Biochemist: The target is a DUF3558 domain-containing protein from a Vulcanimicrobiota bacterium, possibly just one domain of it, and the binder is a 66-residue minibinder.

Target sequence: MSAARETDMLALFLAGAIQGAAPLLPPPWQQLTPASETEYARYTRAEPDGTTSIVSASSKVCDCKPTDAVRQLSATLNQVSGVSVKSDVTTMCGQTAQHLIALGVAQPDIPTRRNVDVFFFRQGKSMYAFTYTFTAAAPLPDAENALTSFCQSS

Starting binder: MSELEKEYEKYLEKLEKLYEKTGNENPIQYIVDLRLAFMTFDEELLKELIKEAVKFIKKIEKELKQ

Predicted starting complex, target first:
Amino acid sequence: MSAARETDMLALFLAGAIQGAAPLLPPPWQQLTPASETEYARYTRAEPDGTTSIVSASSKVCDCKPTDAVRQLSATLNQVSGVSVKSDVTTMCGQTAQHLIALGVAQPDIPTRRNVDVFFFRQGKSMYAFTYTFTAAAPLPDAENALTSFCQSS
Amino acid sequence: MSELEKEYEKYLEKLEKLYEKTGNENPIQYIVDLRLAFMTFDEELLKELIKEAVKFIKKIEKELKQ
């Protein structure tokens, strides 16, 4: 699905801004239909090098811990050859956030590897996941910074 | 525990056992995708990934019976 999702991201990007509502991100970001009921923002951007960037935000009411999410993901990713995983603690939406970047994540039966840049943090009773998915060689700072537009009051 | 979370745990366990049995990285690649979708709360993607993992598990189990 990650490979199908990347392929679907390209197709959805070509279909354009289906929603057209008051967007959280300006052009050239195009709004996509959220992937689930827990996802409240999803945007795509075609990059000059022909790659695609996807940014999204999800939240769930839970007792979930950001440190557990990073720990479990890191452990799994370190079992896969050719993946570079880094994590650190930072700030997102005024909260302490766990930040994980995984480069070169393999996909079954798909030759293209993808990269994932994700922030996990708590606000109120919910855990949030802000995700930047890309296939460019390195993360684009302005795309990563776009995640800050998904911060919610309260 | 939701039905989706129960299926997620079930198929993670099956994939781990297949990795141990075969030494093939493909089961681990499915586990990565499942965990990413689960931890980022992408439930629709998780459902689709479980369907793909089931197809993969059936294929490998059939090959192991040969």
């Amino acid at each position: 699905m990650s490979a199908a999702r990347e392929t679907d991201m390209l197709a959805l990007f070509l279909a354009g801004a289906i929603q057209g509502a008051a967007p959280l991100l300006p052009p050239p970001w195009q709004q996509l239909t959220p992937a689930s009921e827990t996802e409240y923002a999803r945007y795509t951007r075609a990059e000059p090098d022909g790659t695609t960037s996807i940014v999204s935000a999800s939240s769930k009411v839970c007792d979930c811990k950001p440190t557990d999410a990073v720990r479990q993901l890191s452990a799994t990713l370190n079992q896969v050859s050719g993946v570079s995983v880094k994590s650190d603690v930072t700030t997102m939406c005024g909260q302490t956030a766990q930040h994980l970047i995984a480069l070169g994540v393999a996909q079954p039966d798909i030759p293209t590897r993808r990269n994932v840049d994700v922030f996990f943090f708590r606000q109120g009773k919910s855990m949030y996941a802000f995700t930047y998915t890309f296939t460019a060689a390195a993360p684009l700072p302005d795309a990563e910074n776009a995640l800050t537009s998904f911060c919610q009051s309260s | 525990m939701s039905e989706l979370e129960k299926e997620y745990e079930k198929y993670l366990e099956k994939l781990e056992k297949l990795y141990e049995k075969t030494g093939n990285e493909n089961p681990i690649q499915y586990i990565v995708d499942l965990r990413l979708a689960f931890m980022t709360f992408d439930e629709e993607l998780l459902k689709e990934l479980i369907k793909e993992a089931v197809k993969f598990i059936k294929k490998i189990e059939k090959e192991l019976k040969q």

Where do they meet?

Structural biologist: The binder's second helix and the loop after it lie against a target helix bearing Leu73 and Thr76, along with neighbouring strands and loops. All structures and substitution effects here are computed rather than measured.

Biochemist: Does Q29L improve binding, or is it a liability?

Structural biologist: It improves predicted binding. In the binder's second helix, Gln29 rests only against target Pro108, whereas leucine also reaches Val80 and Ala106. These nonpolar loop residues probably suit a hydrocarbon better than an amide. Although binder Ile28 loses touch with target Val80, this becomes the working design.

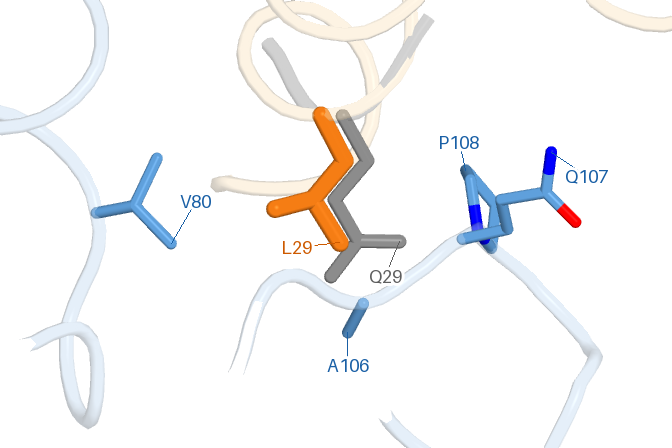
Q29L beside target Val80, Ala106 and Pro108, with the old side chain gray, the new one orange and target residues blue. The close-ups each come from a single predicted structure, whose polar contacts are dashed; the text goes by what most predictions agree on, which may be fewer bonds.

Biochemist: What happens to affinity when L36P is introduced?

Structural biologist: Predicted affinity falls sharply. Binder Leu36 sits against target Leu73 and Val116, and the proline variant cannot be placed reliably. Proline lacks a backbone amide hydrogen and probably distorts the second helix. Leu36 stays.

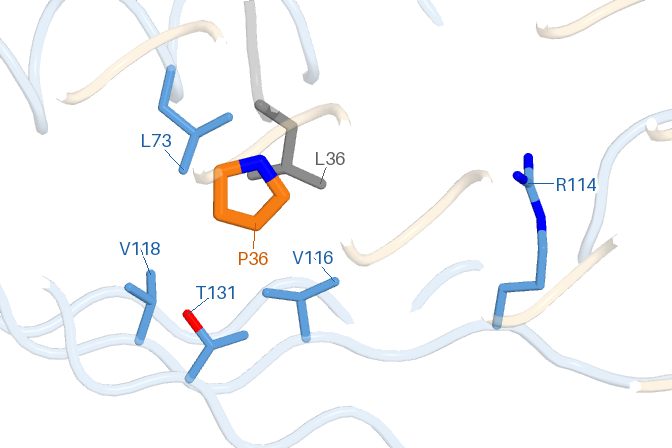
L36P with target Leu73, Arg114 and Val116.

Biochemist: Is binding lower or higher after V32L?

Structural biologist: Higher, as modelled. Leucine keeps this second-helix position's contacts with target Thr76 and Leu77 and adds Val105. Its extra length may fill the hydrophobic patch better, and it generally suits helices better than valine. Leu32 joins the working design.

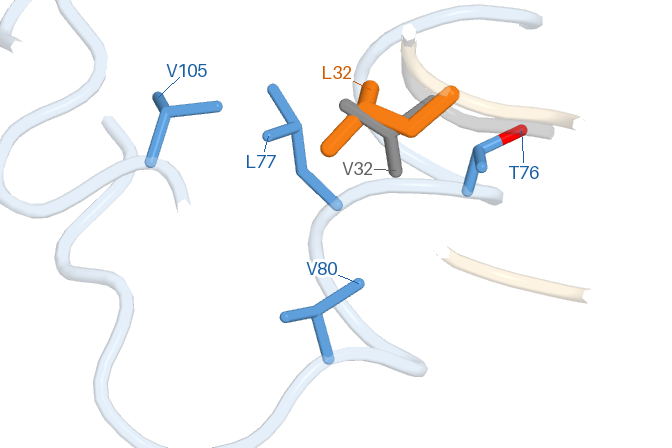
V32L with target Thr76, Leu77 and Val105.

Biochemist: Would you classify E25A with L29A as affinity-enhancing, affinity-reducing or neutral?

Structural biologist: Strongly affinity-reducing in the prediction. Binder Glu25 touches target Val80 and hydrogen-bonds to Ser81, while binder Leu29 covers target Val80, Ala106 and Pro108. With two alanines, no dependable binding arrangement emerges. Methyl groups probably cannot do those jobs, but the blame cannot be divided from this pair. Neither is kept.

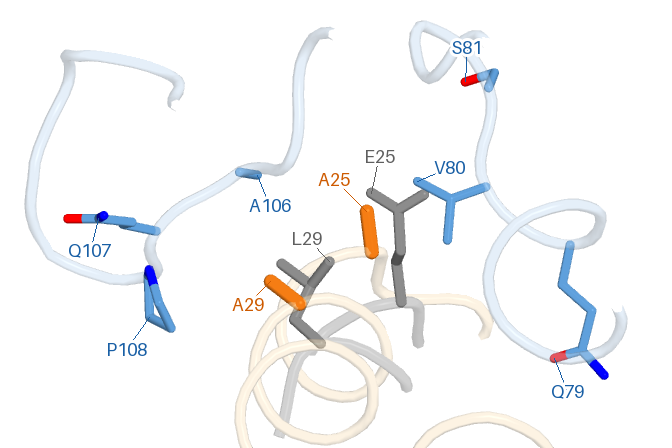
E25A and L29A with target Val80, Ser81, Ala106 and Pro108.

Biochemist: Does F41I favour or disfavour binding?

Structural biologist: It favours predicted binding. From the binder's loop, Phe41 contacts target Ser58, Ser59, Lys60, Cys64 and Met127. Isoleucine gives up Cys64 but adds packing against Thr38, Tyr128 and Ala129, and a backbone hydrogen bond shifts from target Ser36 to Ser58. Its shape seems to fit these strands better. Ile41 is carried forward despite losses elsewhere, including binder Asp33's salt bridge to target Arg114.

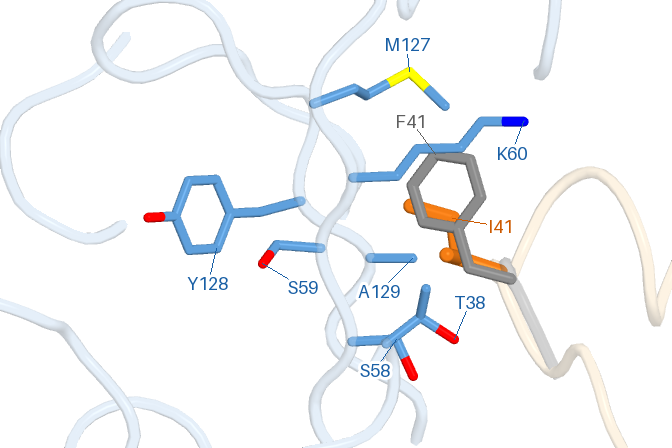
F41I with target Thr38, Ser58, Met127, Tyr128 and Ala129.

Biochemist: What would you expect from E25L?

Structural biologist: Expect much weaker binding. The variant has no trustworthy placement on the target. Leucine cannot reproduce binder Glu25's hydrogen bonds to the backbone and side chain of target Ser81, which may anchor this end of the helix. Glu25 remains.

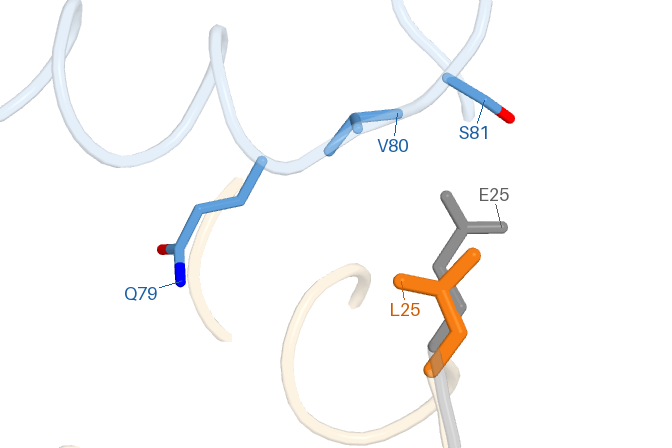
E25L, laid onto the earlier design's pose, with target Gln79, Val80 and Ser81.

Biochemist: Is M39F together with D42N an improvement or a liability?

Structural biologist: A predicted improvement. Binder Phe39 meets the same target residues as methionine, Ala69, Gln72, Leu73 and Phe120, perhaps more snugly. In the binder's loop, Asn42 only grazes the target, shedding aspartate's repulsion from target Glu39 and also its salt bridge to target Arg42. Binder Ile31 and Arg35 gain contacts with the target helix too. Either substitution could be responsible, and both enter the working design.

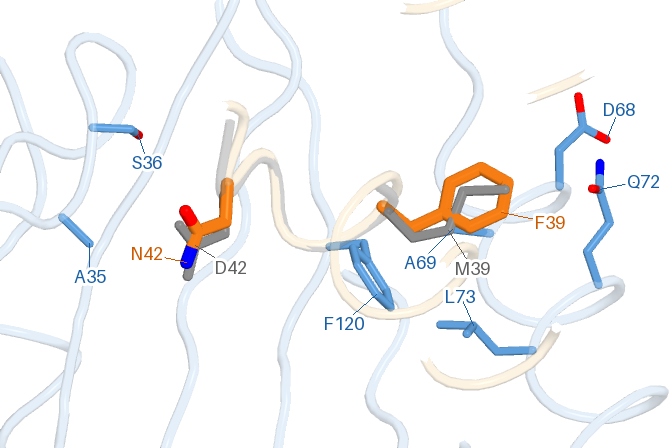
M39F and D42N with target Ser36, Ala69, Gln72, Leu73 and Phe120.

Biochemist: How does affinity respond to L29N?

Structural biologist: Computed affinity falls steeply. Binder Leu29 now lies against target Val80, Ala106, Gln107 and Pro108, a patch that asparagine hardly reaches. It is probably too polar to settle there, so leucine is retained.

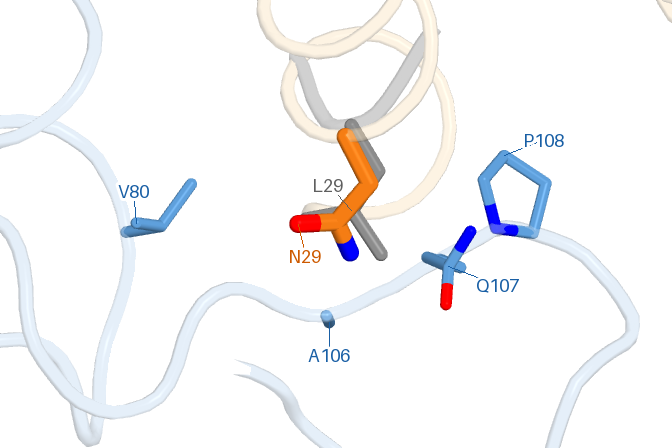
L29N with target Val80, Ala106, Gln107 and Pro108.

Biochemist: Is binding lower or higher after I41L?

Structural biologist: Neither; it is predicted to be essentially the same. Leucine keeps the packing on the target strands but loses that on Thr38, along with the backbone hydrogen bond to Ser58. Binder Glu43 gains a salt bridge to target Lys60. An equally sized aliphatic group seems acceptable, though the working design keeps Ile41.

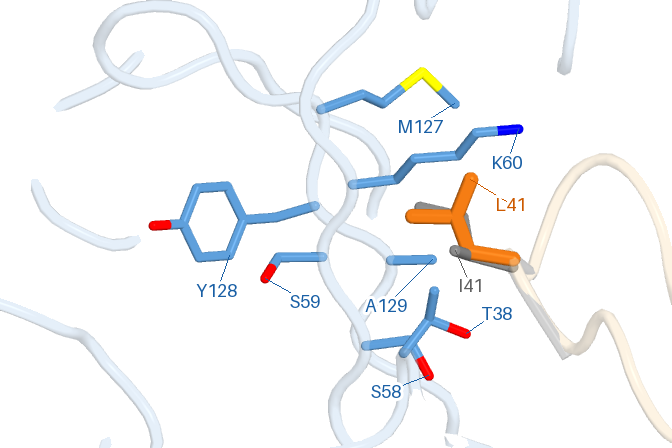
I41L with target Ser58, Lys60, Met127 and Tyr128.

Biochemist: How would you classify F39D?

Structural biologist: As affinity-reducing, by prediction. Aspartate at this end of the second helix still touches target Ala69 and Phe120 but loses Gln72 and Leu73. Covering less of this largely nonpolar surface, and putting a charge against it, is probably costly. Phe39 stays.

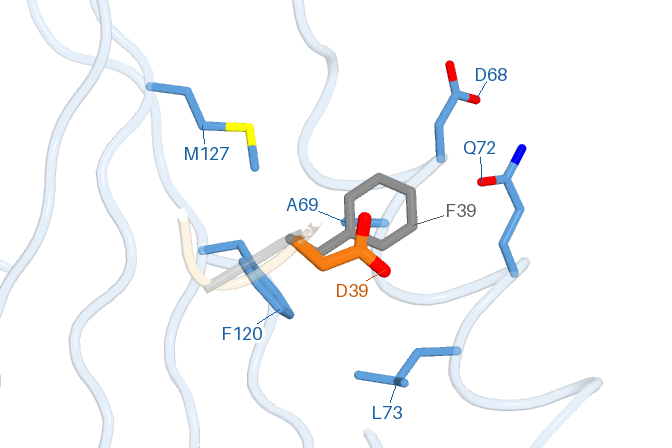
F39D with target Ala69, Gln72, Leu73 and Phe120.

Biochemist: Does R35E favour or disfavour binding?

Structural biologist: It does neither, as modelled. Binder Arg35 hydrogen-bonds to target Thr76 and the backbone of Gln72, and glutamate keeps only the Thr76 bond. The positive charge and the Gln72 contact therefore look dispensable, but Arg35 is left in place.

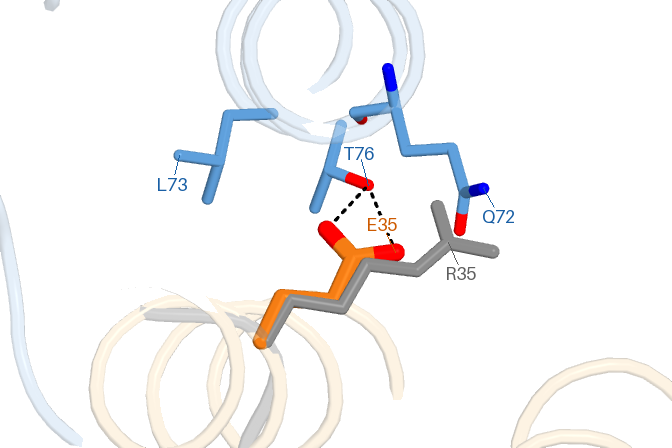
R35E with target Gln72, Leu73 and Thr76.

Biochemist: What should I expect if L36F is applied?

Structural biologist: Expect roughly unchanged binding. Binder Leu36 now touches only target Leu73, and phenylalanine adds Leu77 and Val116. Binder Asp33 gains a hydrogen bond to target Gln107, while binder Ile41 loses target Ala129. There seems to be room for a ring, without net benefit, so it is not adopted.

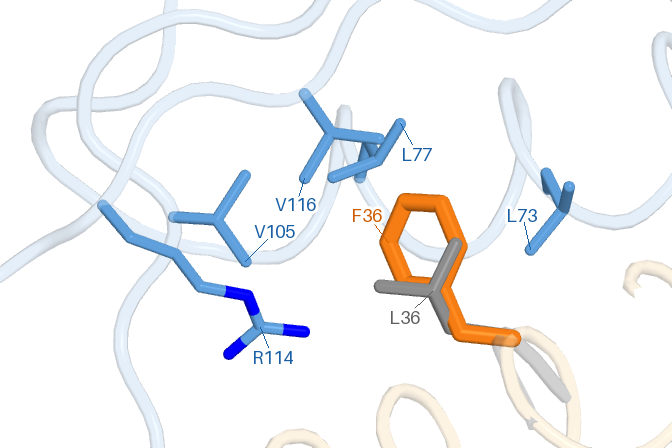
L36F with target Leu73, Leu77 and Val116.

Biochemist: Does E43Q help binding or hurt it?

Structural biologist: Neither; the prediction is neutral. Glu43, in the binder's third helix, leans on target Thr38, whereas glutamine just brushes Ser36 and Thr38. That contact apparently contributes little. Glu43 remains.

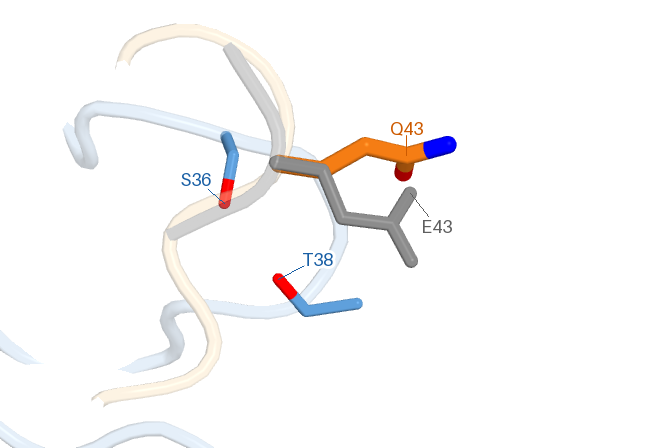
E43Q with target Ser36 and Thr38.

Biochemist: What happens to affinity with Y19F and R35K together?

Structural biologist: Predicted affinity holds steady. Position 19, in the binder's first helix, scarcely meets target Gln79 with either ring. Binder Lys35 reproduces arginine's contacts with target Gln72 and Thr76, plausibly because it is also a long hydrogen-bond donor. Neither is carried forward.

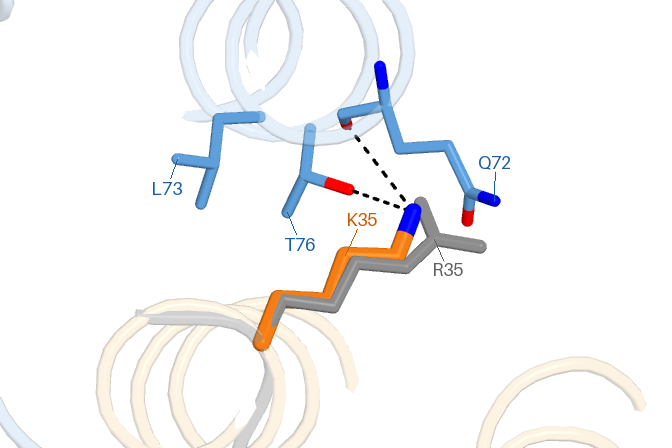
R35K with target Gln72, Leu73 and Thr76.

Biochemist: Is binding higher or lower with I41E?

Structural biologist: Much lower, in the prediction. Glutamate stays against target Thr38, Ser58 and Lys60 but loses Ser59, Met127, Tyr128 and Ala129. A carboxylate is probably hard to bury where isoleucine sits, and the restored salt bridge from binder Asp33 to target Arg114 does not compensate. Ile41 stays.

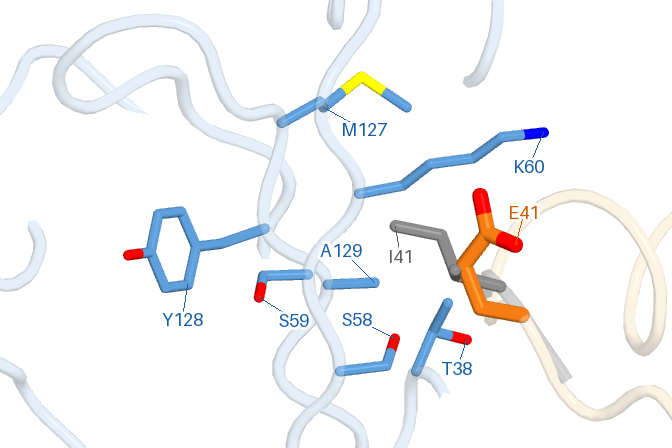
I41E with target Thr38, Lys60, Met127 and Ala129.

Biochemist: Is N42A affinity-enhancing, affinity-reducing or neutral?

Structural biologist: Affinity-reducing, as computed. Both residues only skim the target near Ser36, so their own contacts do not explain it. However, binder Ile31, Leu32 and Ile41 lose target Thr76, Val105 and Met127, respectively. Asparagine may support a loop shape that seats the binder, and it is kept.

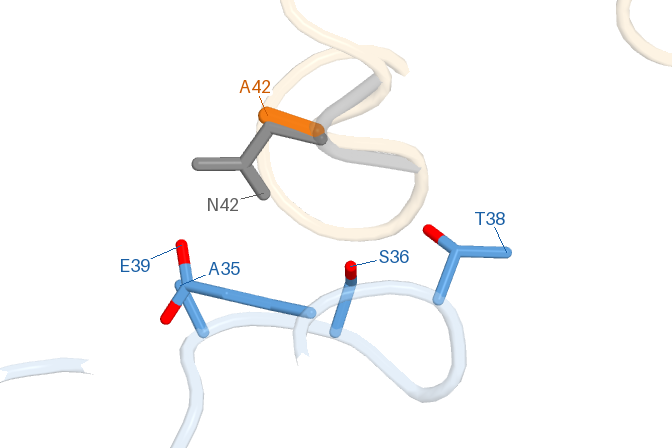
N42A with target Ala35, Ser36, Thr38 and Glu39.

Biochemist: Does I41V favour or disfavour binding?

Structural biologist: It strongly disfavours predicted binding. Valine keeps target Thr38, Ser59 and Lys60 but loses Ser58, Met127, Tyr128 and Ala129, although binder Thr40 picks up the last. Valine is just one carbon smaller, which suggests that reach matters as well as hydrophobicity. The working design is unchanged.

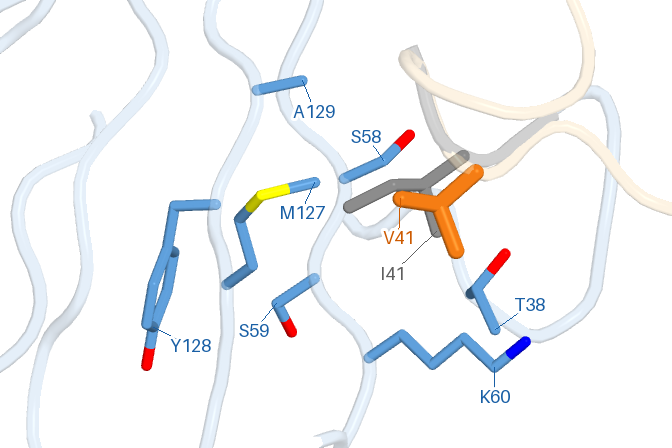
I41V with target Ser58, Met127, Tyr128 and Ala129.

Biochemist: What would you expect from F38Q?

Structural biologist: Expect weaker binding, likely. Neither residue at this second-helix position makes lasting contact with the target, and binder Glu5 and Glu43 even gain salt bridges to target Lys60. The contacts leave the decline unexplained, though the ring might support the binder's own fold. Phe38 is retained.

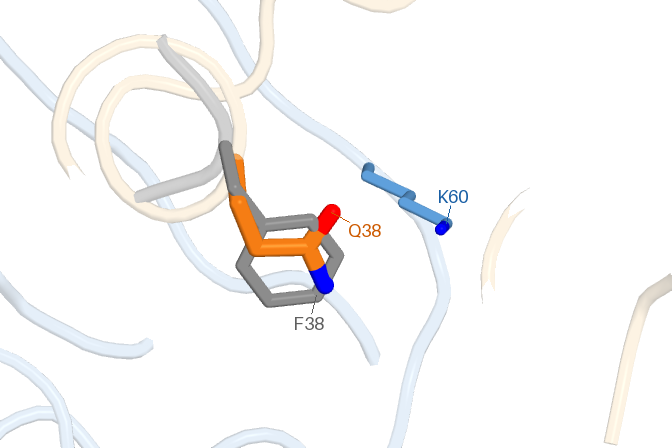
F38Q with target Lys60.

Biochemist: Does L29M with F38Y improve binding, or is it a liability?

Structural biologist: It is a predicted liability. Binder Met29 keeps target Ala106, Gln107 and Pro108 but loses Val80, while binder Tyr38 merely grazes target Lys60. The lost packing is a plausible cause, but neither substitution is seen alone. Both are set aside.

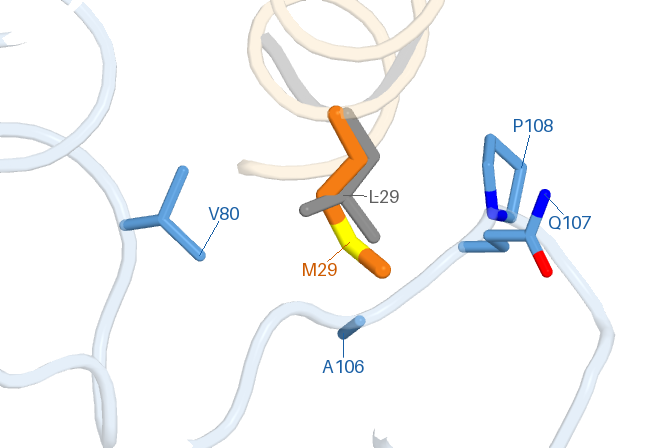
L29M with target Val80, Ala106, Gln107 and Pro108.

Biochemist: Which design comes out best overall?

Structural biologist: The one carrying Q29L, V32L, M39F, F41I and D42N. It is predicted to bind far better than the start, with a confidently modelled interface.

Final sequence: MSELEKEYEKYLEKLEKLYEKTGNENPILYILDLRLAFFTINEELLKELIKEAVKFIKKIEKELKQ

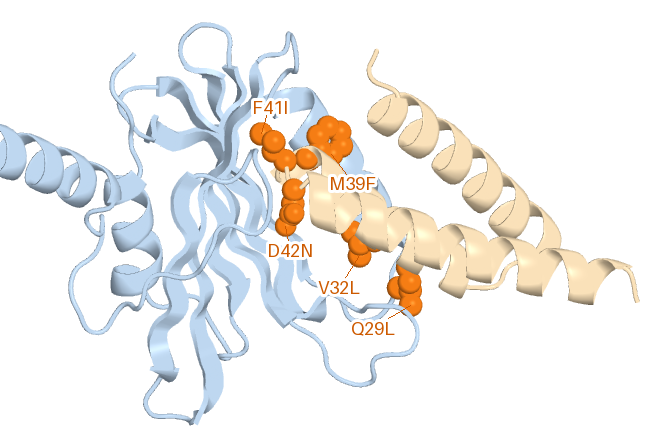
The whole final complex, with the target pale blue, the binder pale orange and side chains that differ from the start as orange spheres.

Biochemist: So what does this target want from a binder?

Structural biologist: The predictions favour well-fitted hydrophobic side chains along the second helix and its following loop. That means leucine at binder position 29 between target Val80 and Pro108, leucine at 32 reaching target Val105, and leucine or phenylalanine at 36 against target Leu73. They favour isoleucine or leucine at 41 on the target strands, and phenylalanine at 39 together with asparagine at 42. Among the binder's polar residues, Glu25 appears to be an anchor through target Ser81, whereas positions 35 and 43 tolerate changes of charge.

They argue against proline at binder position 36, leucine at 25, polar amides at 29, acidic residues at 39 or 41, valine at 41 and alanine at 42. They also favour keeping binder Phe38, even though it has no steady hold on the target.